Engineer: Which surface does the binder cover on our target, a bacterial peptidase C39-like domain-containing protein?

The target sequence is MAEDFRHVGWNYVKDNILADNVVIIWGNYHQNPQALIWQTSEGANVLGFIGEHTYIVLGWEGDPNHPDQVILLDPMRGRLKMSYADFMRNWSFLDYSGVVVK

The starting binder, an 82-residue minibinder, is MSYSEKELKELTEKKLKKLVKAYKNGSGPEEFLKNFLLGILELAEEGQINIGFDDDNDPEYKERMKKILKEFKKAVEKKEKQ

Modelled complex:
Amino acid sequence: MAEDFRHVGWNYVKDNILADNVVIIWGNYHQNPQALIWQTSEGANVLGFIGEHTYIVLGWEGDPNHPDQVILLDPMRGRLKMSYADFMRNWSFLDYSGVVVK
Amino acid sequence: MSYSEKELKELTEKKLKKLVKAYKNGSGPEEFLKNFLLGILELAEEGQINIGFDDDNDPEYKERMKKILKEFKKAVEKKEKQ
Repeated sequence: MAEDFRHVGWNYVKDNILADNVVIIWGNYHQNPQALIWQTSEGANVLGFIGEHTYIVLGWEGDPNHPDQVILLDPMRGRLKMSYADFMRNWSFLDYSGVVVK
Repeated sequence: MSYSEKELKELTEKKLKKLVKAYKNGSGPEEFLKNFLLGILELAEEGQINIGFDDDNDPEYKERMKKILKEFKKAVEKKEKQ
């Protein structure tokens, strides 16, 4: 079962990871909101662009309630780490949104 | 906690398998899952990102990852025949 979500926080992501669910978040590392929400058509072109700015959250390092690092899988860059501050900032641009797969 | 490379590979495999299963079951944002999985799995198979498809030092993992891609492609073909 897969569900959209928005306007949540880190605890929502953490709790789902601990429940063995997959969390995909929409981030905007480049600070370009228009590029993230632009659709050149109503179909497949959306994924190609969204894929560059969406991540699977694999896990974290440090305090589960405020990690030092968040471990991500990026469709374009592979596995990478992002500081908690950077992760939360990049996730905030699209109102803490994503998809959870249970 | 800190992850070893082995642990990161296992997490990657586990998460991708679950996404393919969710796509096959057809619930929620099916078109998003399809396009997201196409992006990851085809780029990885082509060697443009390193998530284990081309890991000659771990042939068992490489084979398991290829199996995930085959299951996904089979599911796409089945749905397109509808």

Analyst: Its first two helices lie across hydrophobic strands bearing the target's Val22, Ile24, Ile56, Leu58 and Leu73, with Asp20, Arg79 and the Pro75–Met76 loop around the edges. All structures and binding effects here are computed predictions, not measurements. Mutations are always in the binder, and residues with three-letter names are the target's unless I say otherwise.

Engineer: The first candidate combines tyrosine 3 to glutamate, phenylalanine 32 to tryptophan and asparagine 50 to lysine. The tyrosine rests on Gly59 and Ile71, the phenylalanine on Ile24, Trp26 and Val99, and the asparagine has no lasting contact. Is binding impaired?

Analyst: Yes, severely, in the prediction. No reliable placement emerges. Lost tyrosine packing or crowding by tryptophan could be responsible. The starting design remains the parent sequence, the one each candidate is built from and compared with.

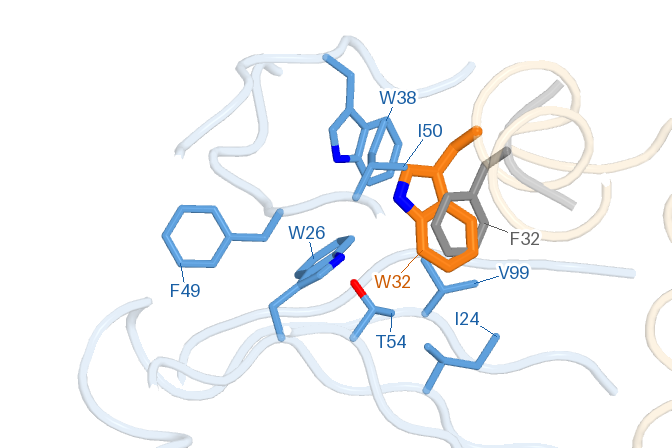
Phenylalanine 32 to tryptophan near Ile24, Trp26 and Val99, with the old side chain gray, the new one orange and target residues blue. The close-ups each come from a single predicted structure, whose polar contacts are dashed; the description keeps to bonds found in a majority of the models.

Engineer: Explain what lysine 14 to serine, lysine 15 to tryptophan and phenylalanine 36 to tyrosine do. Lysine 14 forms a salt bridge with Asp20, lysine 15 hydrogen-bonds to the Asn21 backbone and touches Val22 and Leu58, and the phenylalanine meets Ile24, Thr54, Ile56 and Pro75.

Analyst: They greatly impair predicted binding. Both polar links disappear, tryptophan lies against Val22 and Ile56, and tyrosine keeps only Ile24. The larger rings may fit poorly.

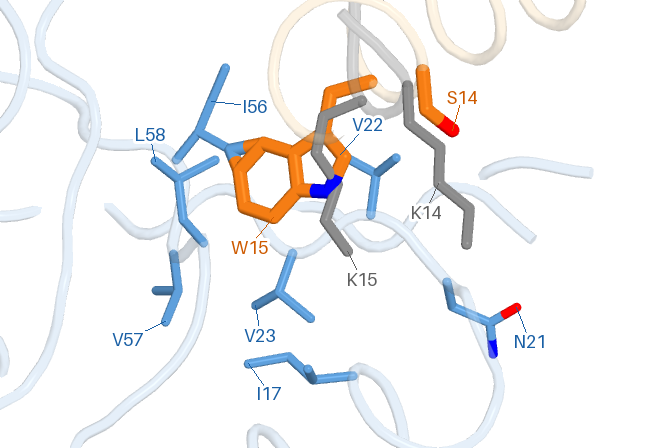
Lysine 15 to tryptophan and lysine 14 to serine, near Asn21, Val22 and Ile56.

Engineer: What's the outcome of lysine 9 to tyrosine, leucine 11 to proline and isoleucine 40 to tyrosine? The originals graze Arg79, graze Leu58 and sit against Pro75, respectively.

Analyst: A large predicted reduction, with no dependable docking. Proline may break the first helix, though either tyrosine could contribute.

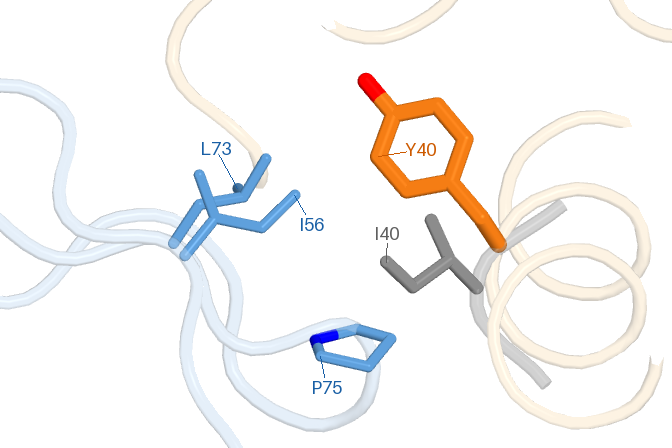
Isoleucine 40 to tyrosine beside Ile56, Leu73 and Pro75.

Engineer: Leucine 19 nestles among Val22, Ile24 and Val101. Is binding preserved with leucine 19 to phenylalanine?

Analyst: No, it's predicted to fall sharply, and the binder's position becomes uncertain. This mutation stands alone, so hydrophobicity seems insufficient here: shape probably matters too.

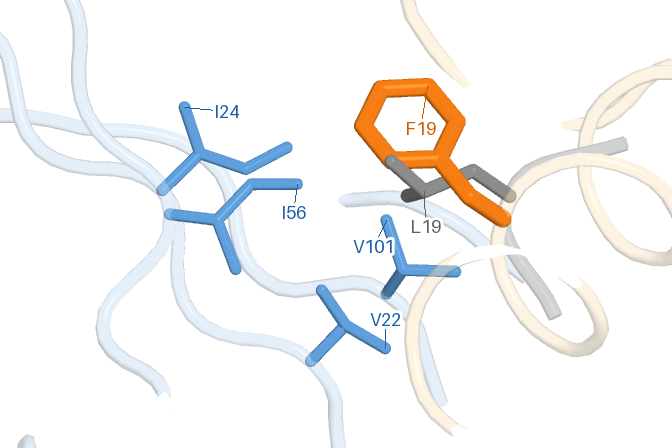
Leucine 19 to phenylalanine among Val22, Ile24, Ile56 and Val101.

Engineer: Take lysine 14 to histidine, lysine 15 to threonine and phenylalanine 36 to asparagine, at the positions contacting Asp20, Asn21 and the Thr54 area. Does the binder hold on any differently?

Analyst: Not really; the modelled hold is about the same. Histidine hydrogen-bonds to Asp20, threonine keeps Val22 and Leu58, and asparagine hydrogen-bonds to Thr54 while touching Pro75. These bonds may offset what is lost. The parent sequence stays.

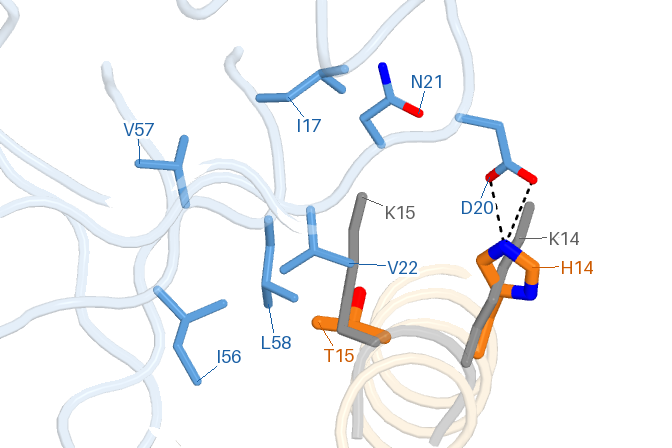
Lysine 15 to threonine and lysine 14 to histidine, near Asp20, Val22 and Leu58.

Engineer: What's your verdict on leucine 11 to phenylalanine, threonine 12 to valine and isoleucine 49 to leucine? The leucine brushes Leu58, the threonine touches Leu73 and hydrogen-bonds to Arg79, and the isoleucine meets Met76.

Analyst: Very unfavourable for predicted binding. Valine keeps Leu73 but cannot hydrogen-bond to Arg79, phenylalanine finds no partner, and leucine 49 meets Pro75. The binder shifts, and new backbone bonds apparently don't compensate for losses that include the tyrosine 3 packing.

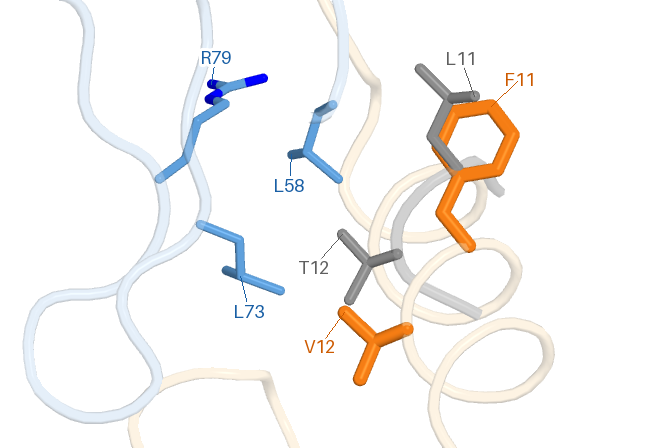
Threonine 12 to valine and leucine 11 to phenylalanine, by Leu58, Leu73 and Arg79.

Engineer: Is binding impaired by methionine 1 to lysine, tyrosine 3 to glycine and asparagine 50 to aspartate? The methionine skims Trp60 through Gly62, the tyrosine covers Gly59 and Ile71, and the asparagine is free.

Analyst: Yes, the predicted loss is large, with no trustworthy arrangement. Both candidates lacking tyrosine 3 fare badly, suggesting its ring matters, but neither isolates it.

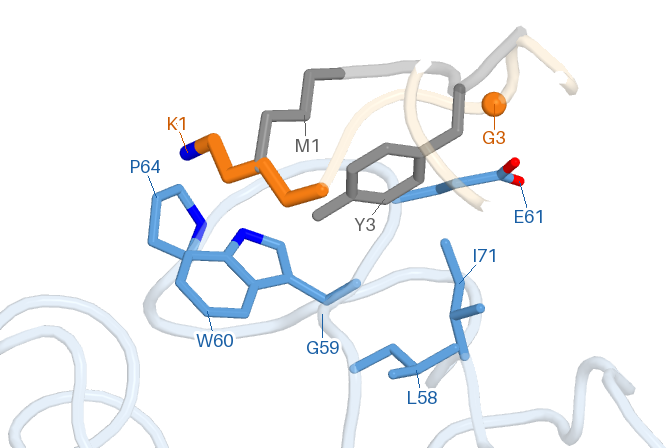
Tyrosine 3 to glycine and methionine 1 to lysine, near Gly59, Trp60 and Ile71.

Engineer: Explain the effect of serine 2 to asparagine, threonine 12 to tryptophan and lysine 34 to glutamate. The serine grazes Glu61, the threonine contacts Leu73 and Arg79, and the lysine has no regular partner.

Analyst: They impair modelled binding. Tryptophan reaches Ile56 and Leu73 but drops the Arg79 bond, while contacts at the other two positions are unchanged. Extra bulk may be a poor substitute for that polar link.

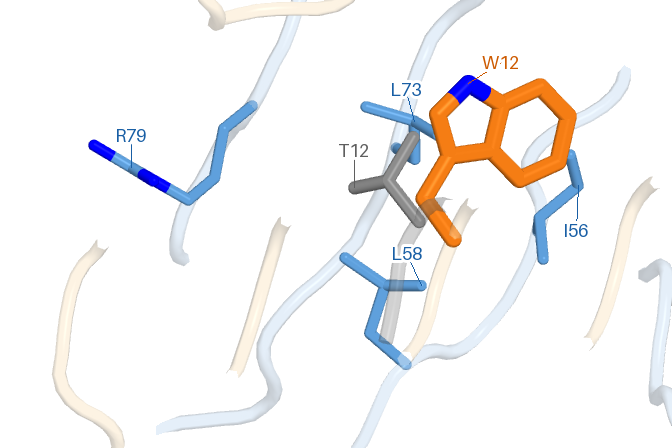
Threonine 12 to tryptophan near Ile56, Leu73 and Arg79.

Engineer: What comes of lysine 14 to proline, leucine 19 to glutamate and isoleucine 49 to methionine? The originals engage Asp20, the patch around Val22, and Met76.

Analyst: A steep predicted reduction, without a credible bound position. A proline within a helix and a charge in a hydrophobic patch are both plausible causes.

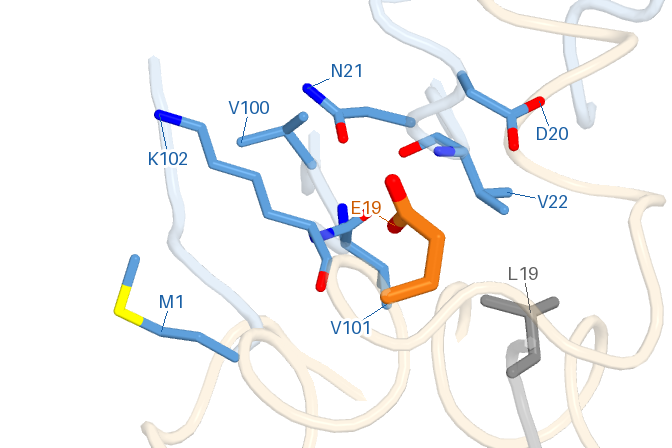
Leucine 19 to glutamate near Val22 and Val101, with the variant laid onto the earlier design's pose.

Engineer: Isoleucine 51 lightly touches Leu73, Gly78 and Arg79. Is binding preserved with isoleucine 51 to valine?

Analyst: Yes, essentially preserved in the prediction. Valine still brushes Leu73, so the missing carbon probably contributes little here. The parent sequence keeps isoleucine.

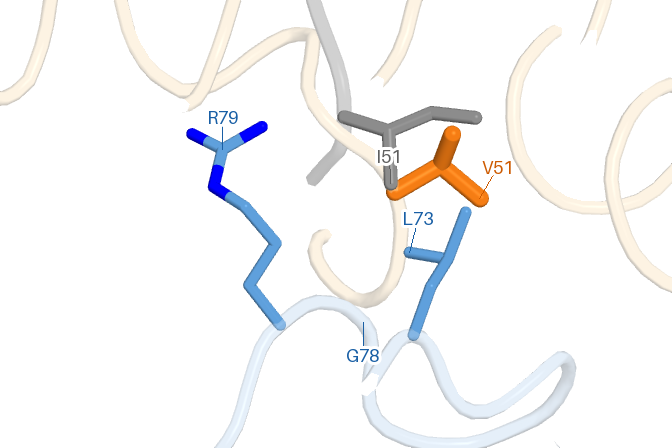
Isoleucine 51 to valine beside Leu73, Gly78 and Arg79.

Engineer: If we swap in isoleucine 49 to serine, where the isoleucine leans on Met76, does the hold change?

Analyst: Yes, it's predicted to hold better. Serine only grazes Pro75, but the binder's Asn50 now hydrogen-bonds to the Met76 backbone and its Ile51 settles against Leu73. A smaller residue may let this loop sit closer. This becomes the parent sequence.

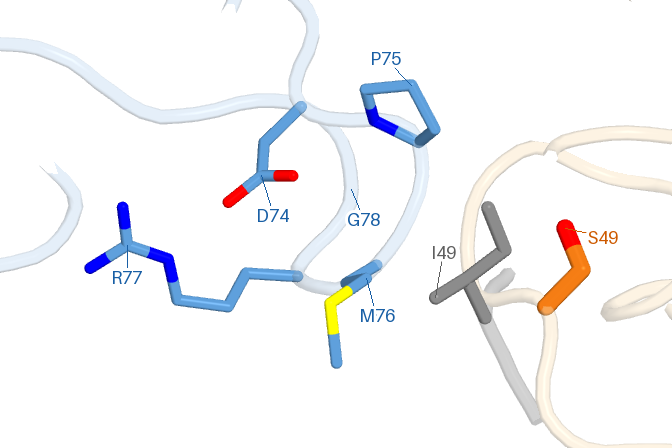
Isoleucine 49 to serine beside Pro75 and Met76.

Engineer: What verdict would you give leucine 33 to proline? That leucine just reaches Ala2 and Val101.

Analyst: Unfavourable; predicted binding goes down. Proline makes no lasting contact, the binder shifts, and its Pro29 and Phe32 lose Ala2 and Val99, respectively. Distortion of the second helix is a likely reason.

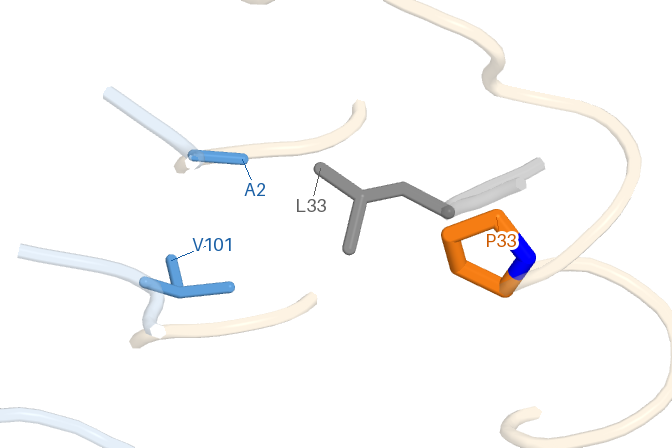
Leucine 33 to proline near Ala2 and Val101.

Engineer: Is binding impaired by threonine 12 to glutamate, phenylalanine 32 to valine and leucine 43 to alanine? The threonine contacts Leu73 and Arg79, the phenylalanine Ile24, Trp26, Thr54 and Val99, and the leucine Pro75 and Met76.

Analyst: Not at all; predicted binding is enhanced. Glutamate lies along Leu58 and Leu73 and forms a salt bridge with Arg79. Valine keeps Trp26 and Val99, and alanine keeps Met76. Charge pairing is a plausible explanation, though the smaller side chains may also help. All three enter the parent sequence.

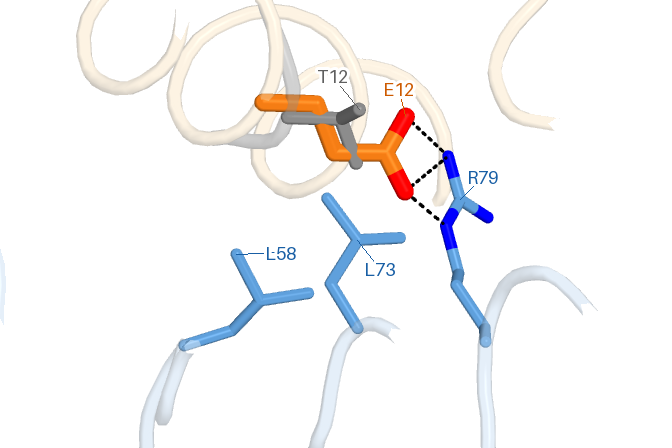
Threonine 12 to glutamate among Leu58, Leu73 and Arg79.

Engineer: Serine 2 now has no regular target contact. Explain what serine 2 to lysine does.

Analyst: It leaves predicted binding about unchanged. Lysine only skims Glu61, probably too loosely for the opposite charges to matter. It isn't carried forward.

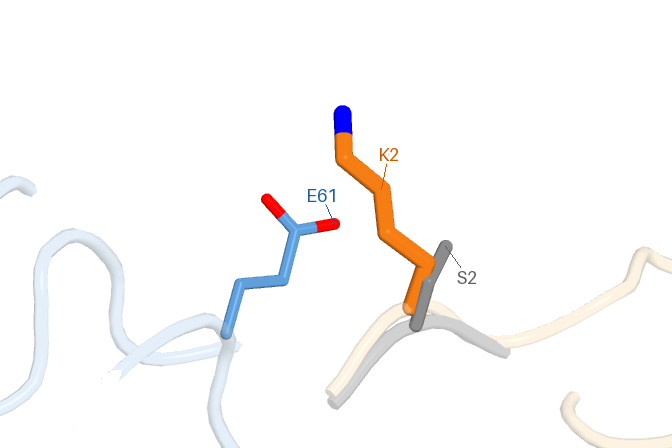
Serine 2 to lysine near Glu61.

Engineer: What's the outcome of glutamate 12 to glutamine, lysine 18 to glutamate and leucine 19 to isoleucine? The glutamate pairs with Arg79, the lysine bonds to the Asp20 backbone and touches Val22, and the leucine meets Val22, Ile24 and Val101.

Analyst: A predicted reduction. Glutamine turns the salt bridge into a hydrogen bond, glutamate 18 loses the backbone bond, and isoleucine trades Val101 for Ile56. Poorer charge matching may contribute, but the effects can't be separated.

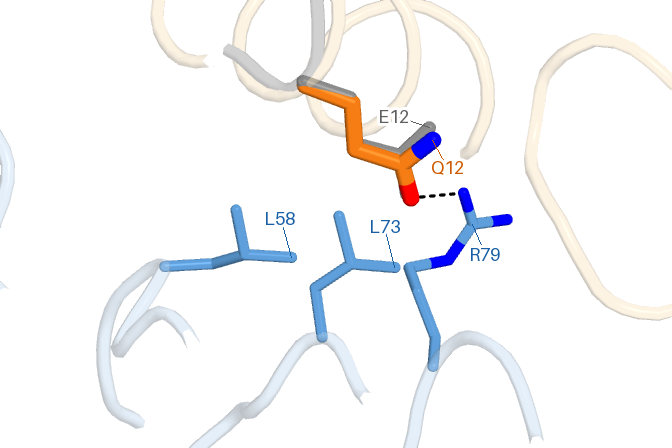
Glutamate 12 to glutamine beside Leu58, Leu73 and Arg79.

Engineer: Is binding preserved with glutamate 5 to aspartate, leucine 8 to aspartate and glutamate 12 to asparagine? Both glutamates pair with Arg79, and the leucine lies against it.

Analyst: No, it's greatly reduced in the prediction. None of the replacements stays in contact with the target, and the binder's Tyr3 loses its packing. Arg79 seems to require reach as well as charge.

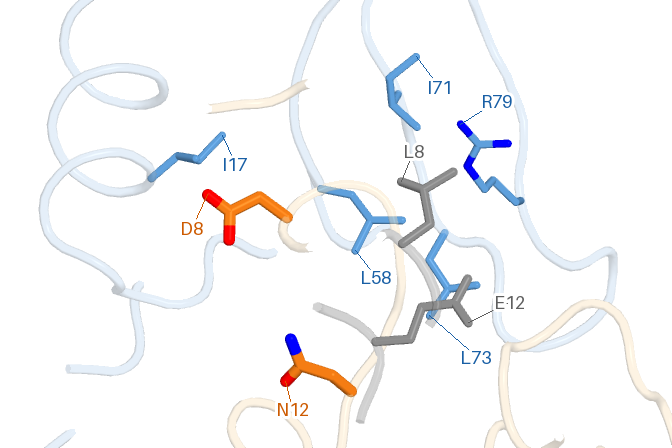
Glutamate 12 to asparagine and leucine 8 to aspartate, near Ile71, Leu73 and Arg79.

Engineer: Does the hold differ with proline 29 to alanine, leucine 33 to isoleucine and glutamate 46 to lysine? The proline rests on Ala2, Glu3 and Val99, the leucine brushes Ala2, Ile24, Val99 and Val101, and the glutamate is free.

Analyst: Yes, the modelled hold is better. Isoleucine sits against Val101 and the binder's Val32 gains Ile24, while alanine makes only faint contact and lysine nothing lasting. Snugger hydrophobic packing may explain it, though no mutation is isolated. This is the new parent sequence.

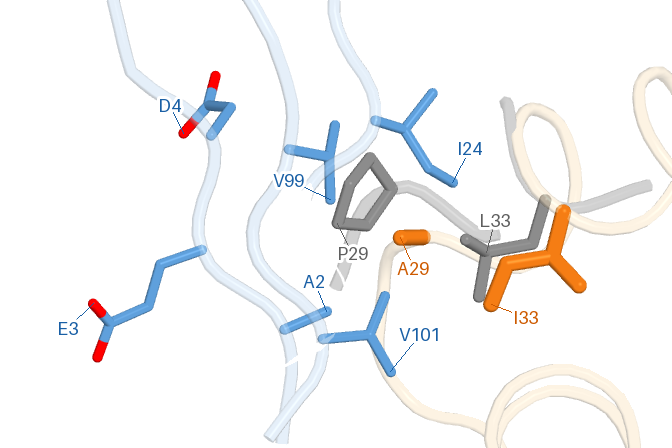
Proline 29 to alanine and leucine 33 to isoleucine, near Ala2, Val99 and Val101.

Engineer: Your verdict on glutamate 12 to threonine, valine 32 to phenylalanine and phenylalanine 36 to leucine? The glutamate contacts Leu58, Leu73 and Arg79, the valine Ile24, Trp26 and Val99, and the phenylalanine Thr54, Tyr55, Ile56 and Pro75.

Analyst: Strongly unfavourable for predicted binding. Threonine keeps only Leu73, phenylalanine 32 adds no partners, and leucine loses Thr54 and Tyr55. The missing salt bridge and thinner packing probably both count.

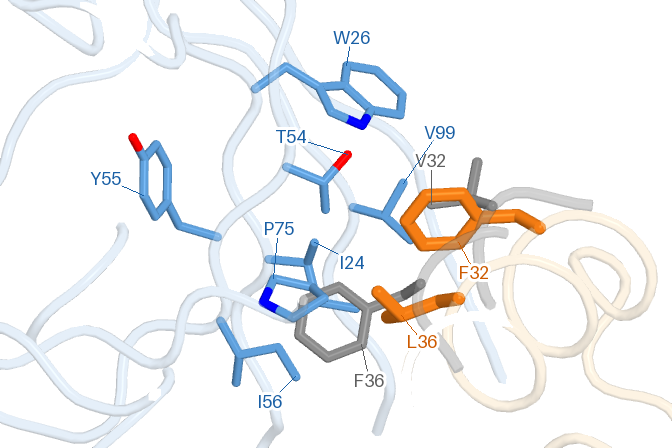
Phenylalanine 36 to leucine and valine 32 to phenylalanine, near Ile24, Trp26, Thr54 and Ile56.

Engineer: Is binding impaired by isoleucine 51 to aspartate? The isoleucine lies against Leu73.

Analyst: Yes, it's predicted to weaken. Aspartate leaves Leu73 without pairing with Arg79, and the binder's Arg64 comes near that arginine, like charge against like. Since valine is tolerated in the earlier background, this position probably prefers a hydrophobic residue.

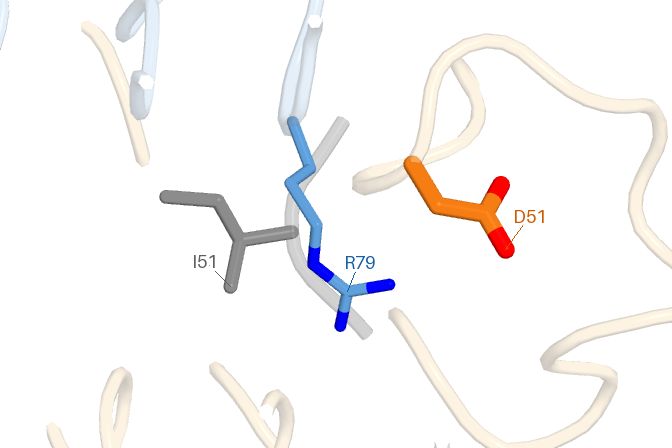
Isoleucine 51 to aspartate near Arg79, with the old binder laid onto the new pose.

Engineer: Which design is best overall?

Analyst: The one carrying Glu12, Ala29, Val32, Ile33, Ala43, Lys46 and Ser49 in the binder. Its interface is confidently modelled, and its predicted binding is far better than the starting design's.

Its sequence is MSYSEKELKELEEKKLKKLVKAYKNGSGAEEVIKNFLLGILEAAEKGQSNIGFDDDNDPEYKERMKKILKEFKKAVEKKEKQ

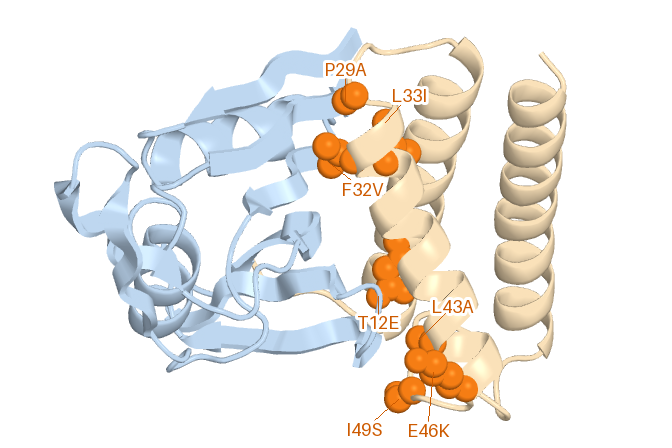
The final complex, with the target pale blue, the binder pale orange and side chains that differ from the start as orange spheres.

Engineer: So what does this target want from a binder?

Analyst: The predictions favor long acidic side chains at binder positions 5 and 12 for Arg79, with leucine 8 alongside and tyrosine 3 over Gly59 and Ile71. Lysines 14, 15 and 18 engage Asp20 and Asn21, although histidine 14 and threonine 15 are tolerated together with asparagine 36.

On the hydrophobic strands, they favor leucine 19, valine 32 and isoleucine 33 against the patch formed by Val22, Ile24, Trp26, Val99 and Val101. Phenylalanine 36 covers Thr54 through Ile56, isoleucine 40 meets Pro75, and a branched hydrophobic residue at 51 meets Leu73. Small residues suit 43 and 49, beside the Pro75–Met76 loop.

They argue against helical prolines, phenylalanine at 19, aspartate at 51 and shortened side chains around Arg79. Several preferences rest on combined mutations, so those are less certain than the single changes at 19, 33, 49 and 51.